# Fitting a two-helix minibinder to a RecJ OB domain-containing protein

The target, from a bacterial RecJ OB domain-containing protein: MNSALDRLKNLTNKISSYERARKENLNLLQNLYKELGIDQKVEEFSELFNFKAINLSGASLLSENLGEIKKGKYLQILAIGYDKNAVIKSKNISLGYFGKAENVDTDLKNKIVEFIIRFRFEKSFITLEHYYGMLESFKDDV

The starting binder, 70 residues long: NDYSPEQAAHIRMRPQLEQAFEEYKRKIAQAGEDYDRAGPSKKSLAELGAALTAIKKEFGRKLREIEAAN

In silico complex, binder last:
Amino acid sequence: MNSALDRLKNLTNKISSYERARKENLNLLQNLYKELGIDQKVEEFSELFNFKAINLSGASLLSENLGEIKKGKYLQILAIGYDKNAVIKSKNISLGYFGKAENVDTDLKNKIVEFIIRFRFEKSFITLEHYYGMLESFKDDV
Amino acid sequence: NDYSPEQAAHIRMRPQLEQAFEEYKRKIAQAGEDYDRAGPSKKSLAELGAALTAIKKEFGRKLREIEAAN
Repeated sequence: MNSALDRLKNLTNKISSYERARKENLNLLQNLYKELGIDQKVEEFSELFNFKAINLSGASLLSENLGEIKKGKYLQILAIGYDKNAVIKSKNISLGYFGKAENVDTDLKNKIVEFIIRFRFEKSFITLEHYYGMLESFKDDV
Repeated sequence: NDYSPEQAAHIRMRPQLEQAFEEYKRKIAQAGEDYDRAGPSKKSLAELGAALTAIKKEFGRKLREIEAAN
């Protein structure tokens, strides 16, 4: 019982850090969304999060070689939509095509990689909200 | 108990799901905190990306385990 106050204080600190990290990430992500021209393909920033996933072709997203280009490949941001019916599989939609990966400017490549990681970070918060929402509806069933 | 098998499974699953979601939340918060502490760099961004991938894989495994057990 030493720490109802300590546990509350620790939880408060983690919630505050969580909200700050998310807000800062969203600001930087929105800047990249505009800077990379993705706003030409997805008219509203919020619509990015309707995709199942956003992936990168032509460079590694593995931590040991993050951003390492794949020789002979093209650098492209691909969005994967949800399958709407049994006949139509998930559709890949290009959000940006940047040409042959070995020819892309290093600063541009770094921004593309950063966009993907920041998108995945926000998606992790959205996933959490989704599952807690499901738990709330589960309470009402019992 | 007079619960149906389905109702009994939902009752068993609920605390397991809550625990998994709280662990996922803690790990996401920790990854963000680690990134903030390290400051923005290619290295810290790579570490954030790796952490997010690992957390997502672990969470997926946990959800499948909970579903299989109930």

The site is mostly helical. The binder's first helix lies along the target's Phe121, Ser124, Phe125, Leu128, Tyr131 and Leu135, while its second reaches Leu66, Ile117, Phe121 and Tyr131.

Every structure and binding outcome here is computed, not measured. At each step, a script edits the best design so far, the incumbent, and the variant takes over only if it is predicted to bind better.

## The first helix, from position 14 to 24

Step 1. How does a binder with arginine 14 to phenylalanine and phenylalanine 21 to tyrosine stack up against the incumbent?

Prediction: far behind it. In the incumbent, Arg14 hydrogen-bonds to the backbone of target Leu135 and lies against target Lys139, despite their shared charge. Binder Phe21 nestles among the target's Tyr131, Tyr132 and Leu135. The variant has no reliable modelled placement, and this step cannot separate the edits.

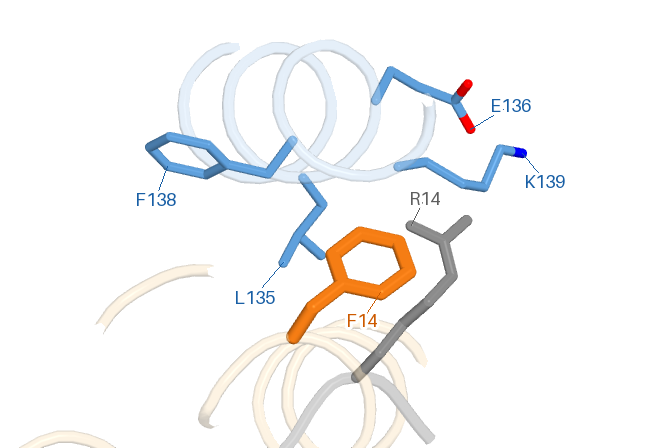
Arginine 14 to phenylalanine near target Leu135, Phe138 and Lys139, with the old side chain gray, the new one orange and target residues blue. Only one of the repeated predictions is pictured each time, with dashes for its possible hydrogen bonds; the discussion ignores those that don't recur across predictions.

Step 2. Imagine the incumbent with only tyrosine 24 to phenylalanine. How would its affinity compare?

Prediction: lower. Binder Tyr24 rests on the target's Ser124 and Leu128 and hydrogen-bonds to the Ser124 backbone. Phenylalanine keeps the ring but lacks the hydroxyl, so losing that bond is the likely cost, though the variant's position is too uncertain to confirm it.

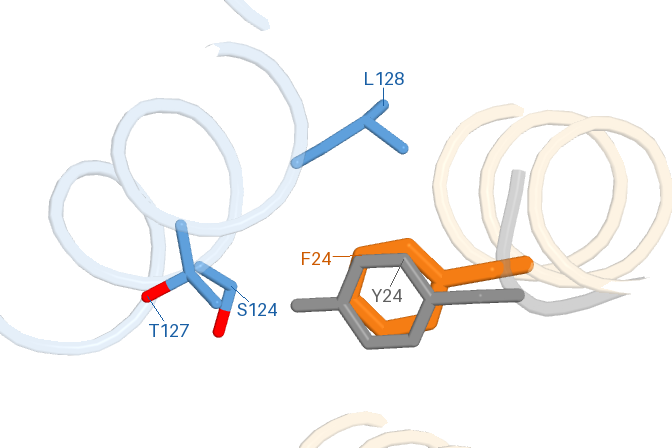
Tyrosine 24 to phenylalanine, with target Ser124, Thr127 and Leu128.

Step 3. Should you prioritize phenylalanine 21 to tyrosine on its own?

Prediction: no, binding falls sharply. With no dependable model of the complex, we can only infer that a hydroxyl at the ring's tip fits badly among target Tyr131, Tyr132 and Leu135. Burying a hydroxyl is costly unless it finds a partner. This edit alone could account for step 1.

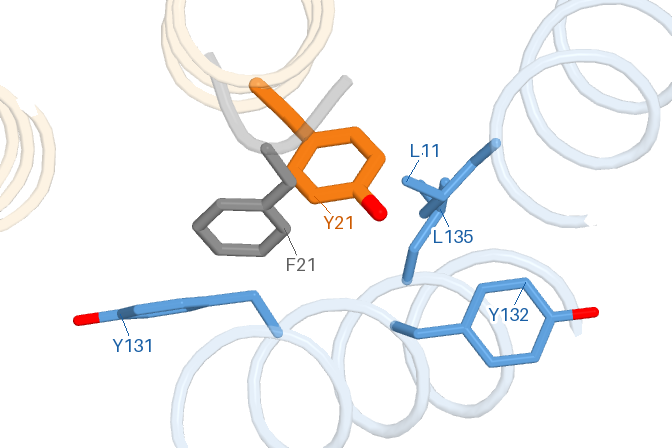
Phenylalanine 21 to tyrosine, with target Tyr131, Tyr132 and Leu135.

Step 4. How would binding shift if the binder took on arginine 14 to tyrosine?

Prediction: it would likely weaken. A stiff ring may follow the surface around target Leu135 and Lys139 less well than flexible arginine, even though it removes a charge repulsion. The new contacts are uncertain, and the starting design remains the incumbent.

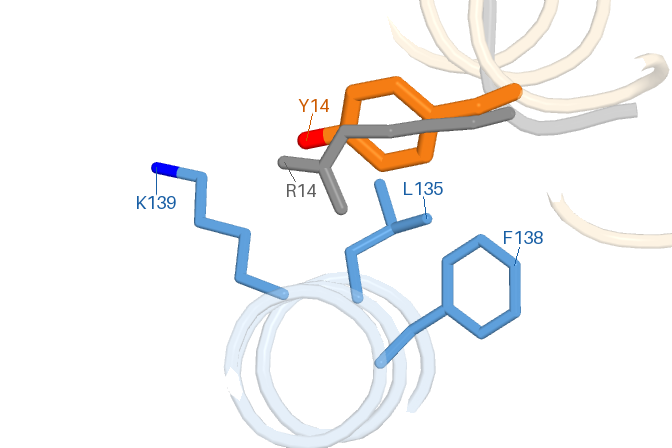
Arginine 14 to tyrosine, laid onto the earlier design's pose beside target Leu135, Phe138 and Lys139.

## Around the target's Tyr18 and Leu66

Step 5. Weaker or stronger: the binder with glycine 32 to valine?

Prediction: stronger. Binder Gly32 only grazes the target's Ala21 and Phe121, whereas valine packs against target Tyr18 and Phe121, apparently filling a small hydrophobic gap. The gain comes despite losses elsewhere, including the hydrogen bonds from binder Arg14 to target Leu135 and from binder Glu22 to target Tyr132. Val32 is carried forward.

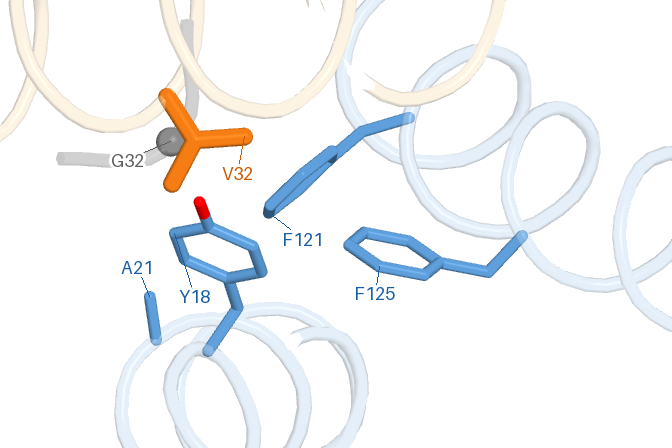
Glycine 32 to valine among target Tyr18, Ala21, Phe121 and Phe125.

Step 6. How do lysine 25 to leucine and alanine 29 to isoleucine together alter the interaction?

Prediction: they diminish it. Binder Leu25 keeps lysine's contact with target Leu128 and adds target Leu11 and Ile15. Binder Ile29 trades target Tyr18 for Leu11, Lys14 and Ile15. Meanwhile, binder Tyr35 loses its hydrogen bond to target Arg118. The extra hydrophobic contact may come at the expense of the original fit, but neither edit can be singled out.

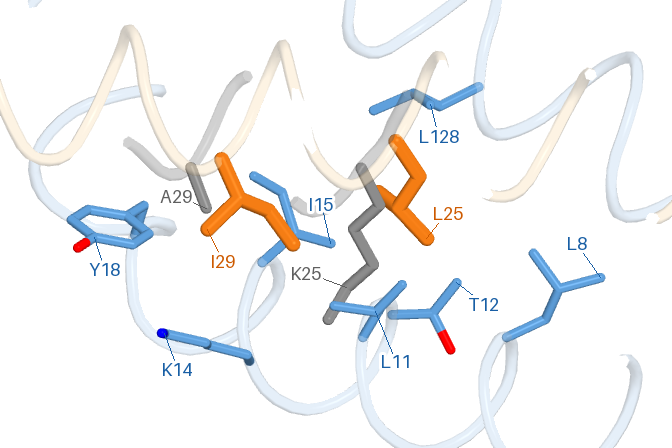
Lysine 25 to leucine and alanine 29 to isoleucine, with target Leu11, Lys14, Ile15, Tyr18 and Leu128.

Step 7. How does alanine 46 to glycine stack up against the incumbent?

Prediction: ahead of it. On the binder's second helix, Ala46 presses against the target's loop residues Ser63 and Leu66, which glycine only brushes. Far away, binder Arg14 gains packing and a backbone hydrogen bond with target Phe138. Glycine usually destabilizes a helix, but removing the methyl may let this binder settle more comfortably. Gly46 joins the incumbent.

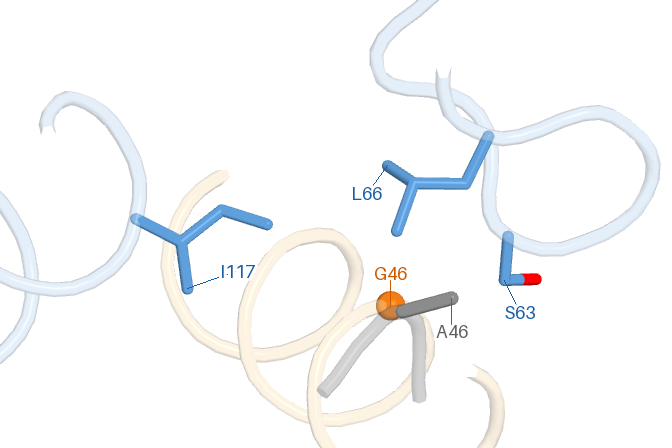
Alanine 46 to glycine, with target Ser63, Leu66 and Ile117.

Step 8. Imagine adding alanine 29 to phenylalanine and aspartate 36 to tyrosine. How would affinity compare?

Prediction: higher. Binder Ala29 hardly reaches target Tyr18, while phenylalanine spans the target's Tyr18, Phe125 and Leu128, a natural setting for an aromatic ring. Binder Asp36 has no lasting contact, but tyrosine lies against target Ala21 and hydrogen-bonds to target Glu24. Binder Ile28 also picks up target Phe125. The gain belongs to the pair, and both edits are kept.

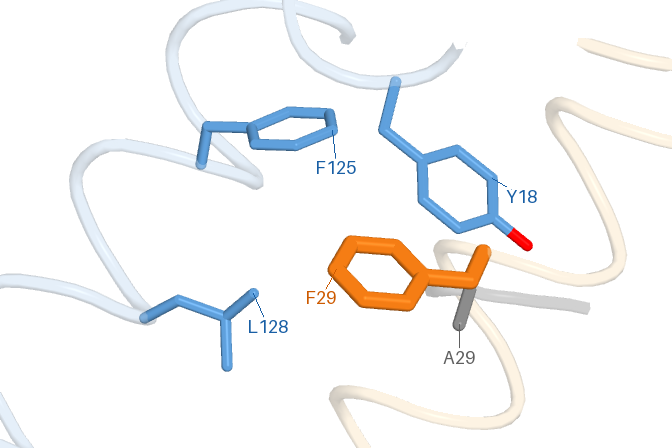
Alanine 29 to phenylalanine, with target Tyr18, Phe125 and Leu128.

## Along the second helix

Step 9. Should you prioritize leucine 52 to tyrosine with phenylalanine 59 to histidine?

Prediction: no, binding drops steeply. Binder Leu52 sits on target Phe121, and binder Phe59 on target Thr127 and Tyr131. Both edits bring polar groups into hydrophobic contacts, so either could be responsible. The variant cannot be placed with confidence.

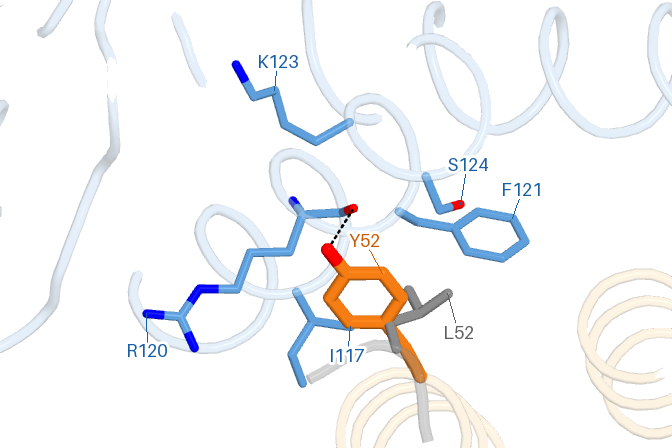
Leucine 52 to tyrosine, with target Ile117, Arg120, Phe121 and Ser124.

Step 10. How would binding shift with glutamine 7 to serine and leucine 52 to tyrosine?

Prediction: it would likely weaken a great deal, again with no clear binding position. Binder Gln7 has no persistent contact with the target, so suspicion falls on replacing Leu52 against target Phe121.

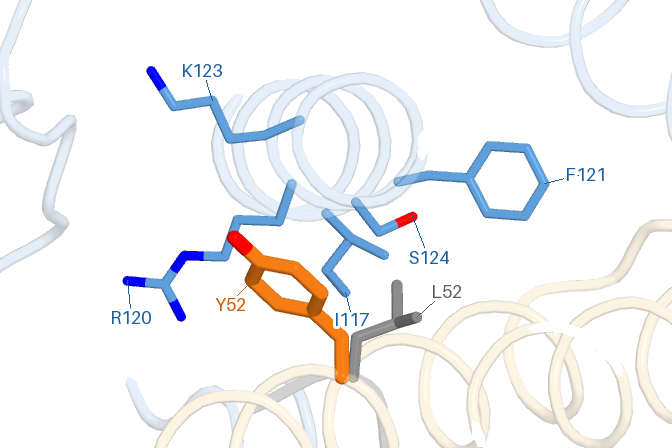
Leucine 52 to tyrosine from this pair of edits, near target Arg120, Phe121 and Lys123.

Step 11. Weaker or stronger: the binder with leucine 52 to tyrosine alone?

Prediction: much weaker. The edit needs no partner to cause a large loss. The modelled complex is unreliable, but a plausible reading is that the space beside target Phe121 suits compact, nonpolar leucine and cannot take a long ring with a polar tip.

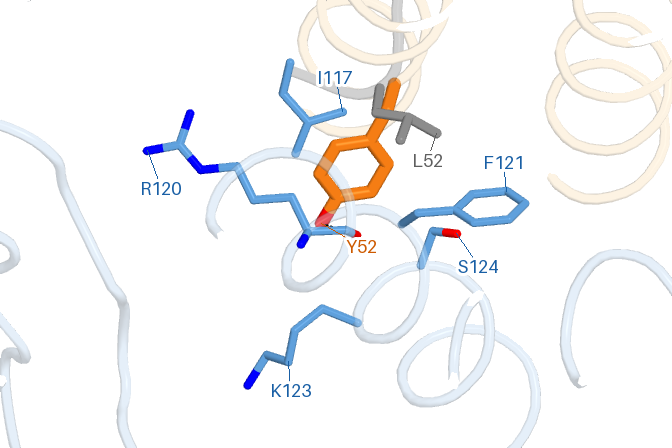
Leucine 52 to tyrosine as a single edit, beside target Ile117, Phe121 and Ser124.

Step 12. How does glutamate 47 to arginine alter the interaction?

Prediction: it leaves it essentially unaltered. Either side chain merely skims target Ser63, which probably explains why reversing the charge matters so little. The incumbent keeps Glu47.

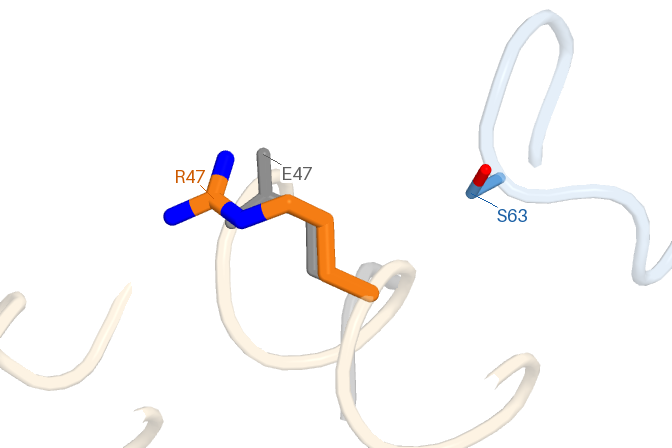
Glutamate 47 to arginine beside target Ser63.

## Across the target's aromatic face

Step 13. How does phenylalanine 21 to tryptophan stack up against the incumbent?

Prediction: ahead of it. By now binder Phe21 contacts the target's Tyr131, Met134 and Leu135. Tryptophan gives up Met134, adds Leu128 and Tyr132, and hydrogen-bonds to the Leu128 backbone. Size alone therefore seems not to explain tyrosine's result in step 3. Tryptophan's ring NH finds a partner, which tyrosine's differently placed hydroxyl may be unable to do. Trp21 is carried forward.

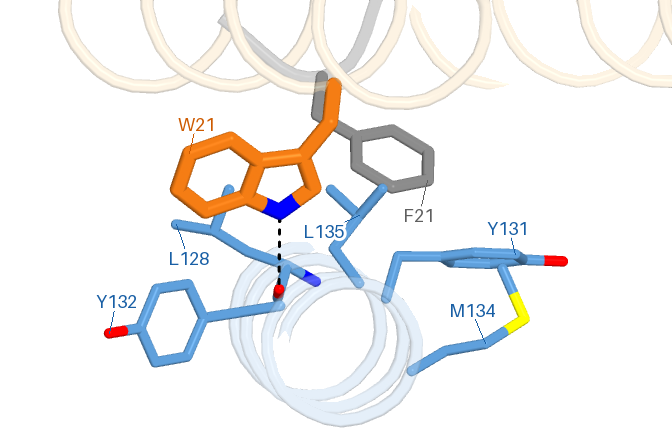
Phenylalanine 21 to tryptophan among target Leu128, Tyr131, Tyr132, Met134 and Leu135.

Step 14. Imagine the incumbent with valine 32 to tryptophan. How would its affinity compare?

Prediction: far lower. Binder Val32 is now enclosed by the target's Tyr18, Phe121 and Phe125. Tryptophan probably overfills that hollow, although the variant yields no trustworthy arrangement to inspect.

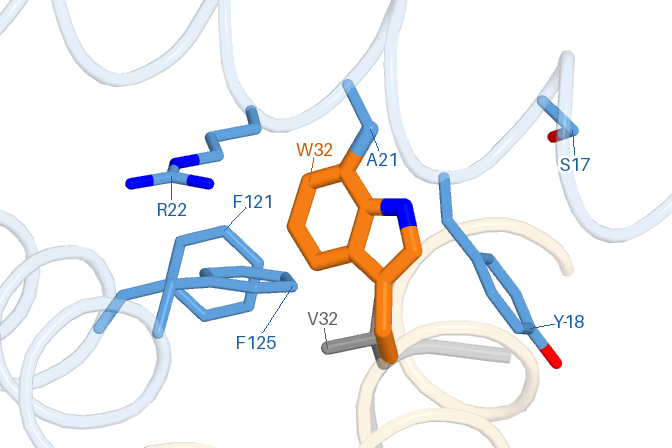
Valine 32 to tryptophan, with target Tyr18, Ala21, Phe121 and Phe125.

Step 15. Should you prioritize phenylalanine 59 to tyrosine?

Prediction: no, binding falls a long way. Binder Phe59 lies against the target's Thr127 and Tyr131, and the edit adds only a hydroxyl. That group may lack room or a bonding partner, but the variant's contacts are too uncertain to say.

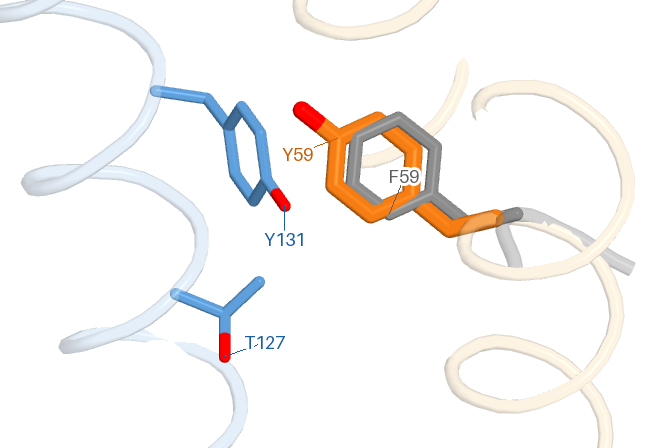
Phenylalanine 59 to tyrosine, laid onto the earlier design's pose beside target Thr127 and Tyr131.

Step 16. How would binding shift with tyrosine 36 to glutamate?

Prediction: it would probably hold steady. Glutamate still touches target Ala21, but the hydrogen bond to target Glu24 gives way to a pairing of like charges. The contacts do not explain why this costs so little. The result hints that binder Phe29 mattered more in step 8, and Tyr36 stays.

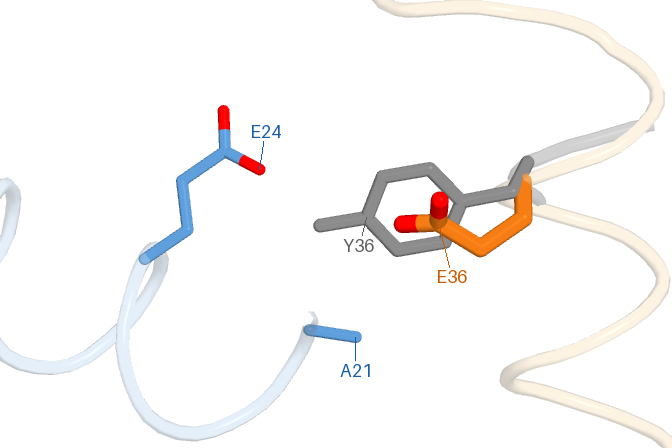
Tyrosine 36 to glutamate, with target Ala21 and Glu24.

Step 17. Weaker or stronger: the binder with tyrosine 24 to histidine and valine 32 to tyrosine?

Prediction: much weaker. Binder His24 loses tyrosine's bond to the target's Ser124 backbone and keeps only a faint contact with target Leu128. Binder Tyr32 retains valine's aromatic neighbours and hydrogen-bonds to target Ser124 itself. However, binder Trp21 loses its hydrogen bond, and binder Ile28 lifts off target Ser124 and Phe125. The bulkier residue at 32 may wedge the helix away, though the edits' effects cannot be separated.

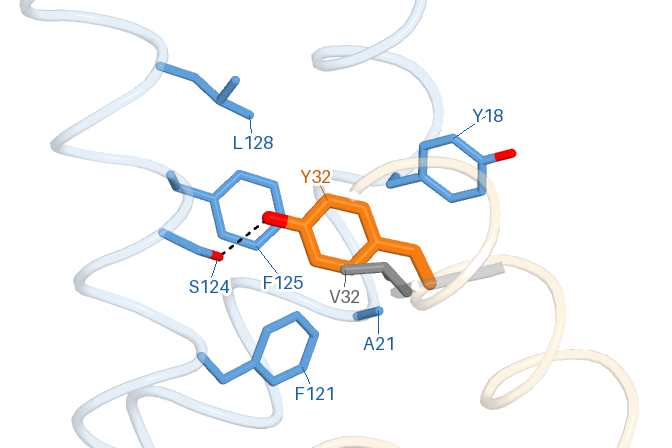
Valine 32 to tyrosine, with target Tyr18, Phe121, Ser124 and Phe125.

Step 18. How does phenylalanine 29 to valine alter the interaction?

Prediction: it diminishes it greatly, leaving no well-defined complex. Valine is presumably too short to bridge the target's Tyr18, Phe125 and Leu128 as the ring does. Hydrophobicity alone seems insufficient here, and the incumbent keeps Phe29.

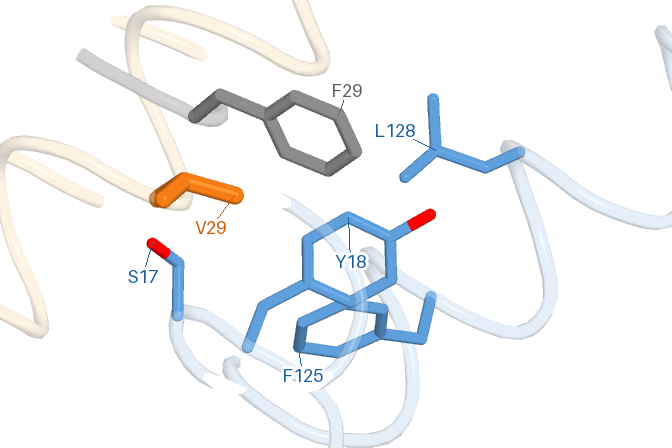
Phenylalanine 29 to valine, with target Tyr18, Phe125 and Leu128.

## What this target wants

The best design overall comes from step 13. It carries Trp21, Phe29, Val32, Tyr36 and Gly46, and is predicted to bind far better than the start, with a confidently modelled interface.

Its sequence: NDYSPEQAAHIRMRPQLEQAWEEYKRKIFQAVEDYYRAGPSKKSLGELGAALTAIKKEFGRKLREIEAAN

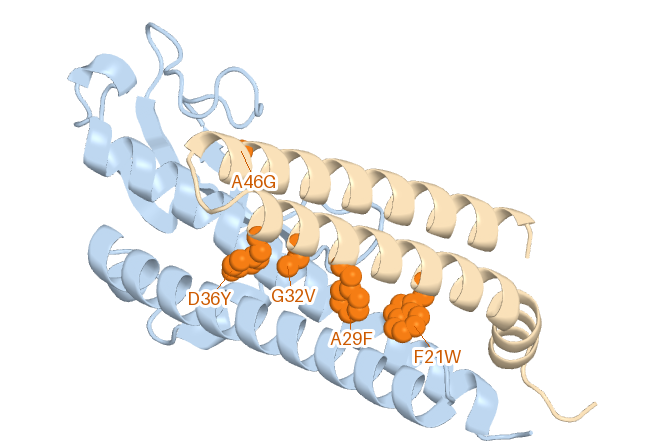
The whole final complex, with the target pale blue, the binder pale orange and side chains that differ from the start as orange spheres.

The predictions favor a hydrophobic face with carefully sized side chains. On the binder's first helix, that means tryptophan at 21 and tyrosine at 24, which combine packing with hydrogen bonds to the backbone of target Leu128 and Ser124, respectively. Around target Tyr18 and Phe125, they favor a broad phenylalanine at binder position 29 and a compact valine at 32. Arginine fares better than tyrosine at 14.

On the second helix, they favor leucine at 52 against target Phe121, phenylalanine at 59 against target Tyr131, and glycine at 46 facing the target's loop. Binder positions 36 and 47 each tolerate the charge change tried there.

The predictions argue against tyrosine at binder positions 21, 52 and 59, removing the hydroxyl at 24, shrinking 29 to valine, and crowding 32 with a large ring.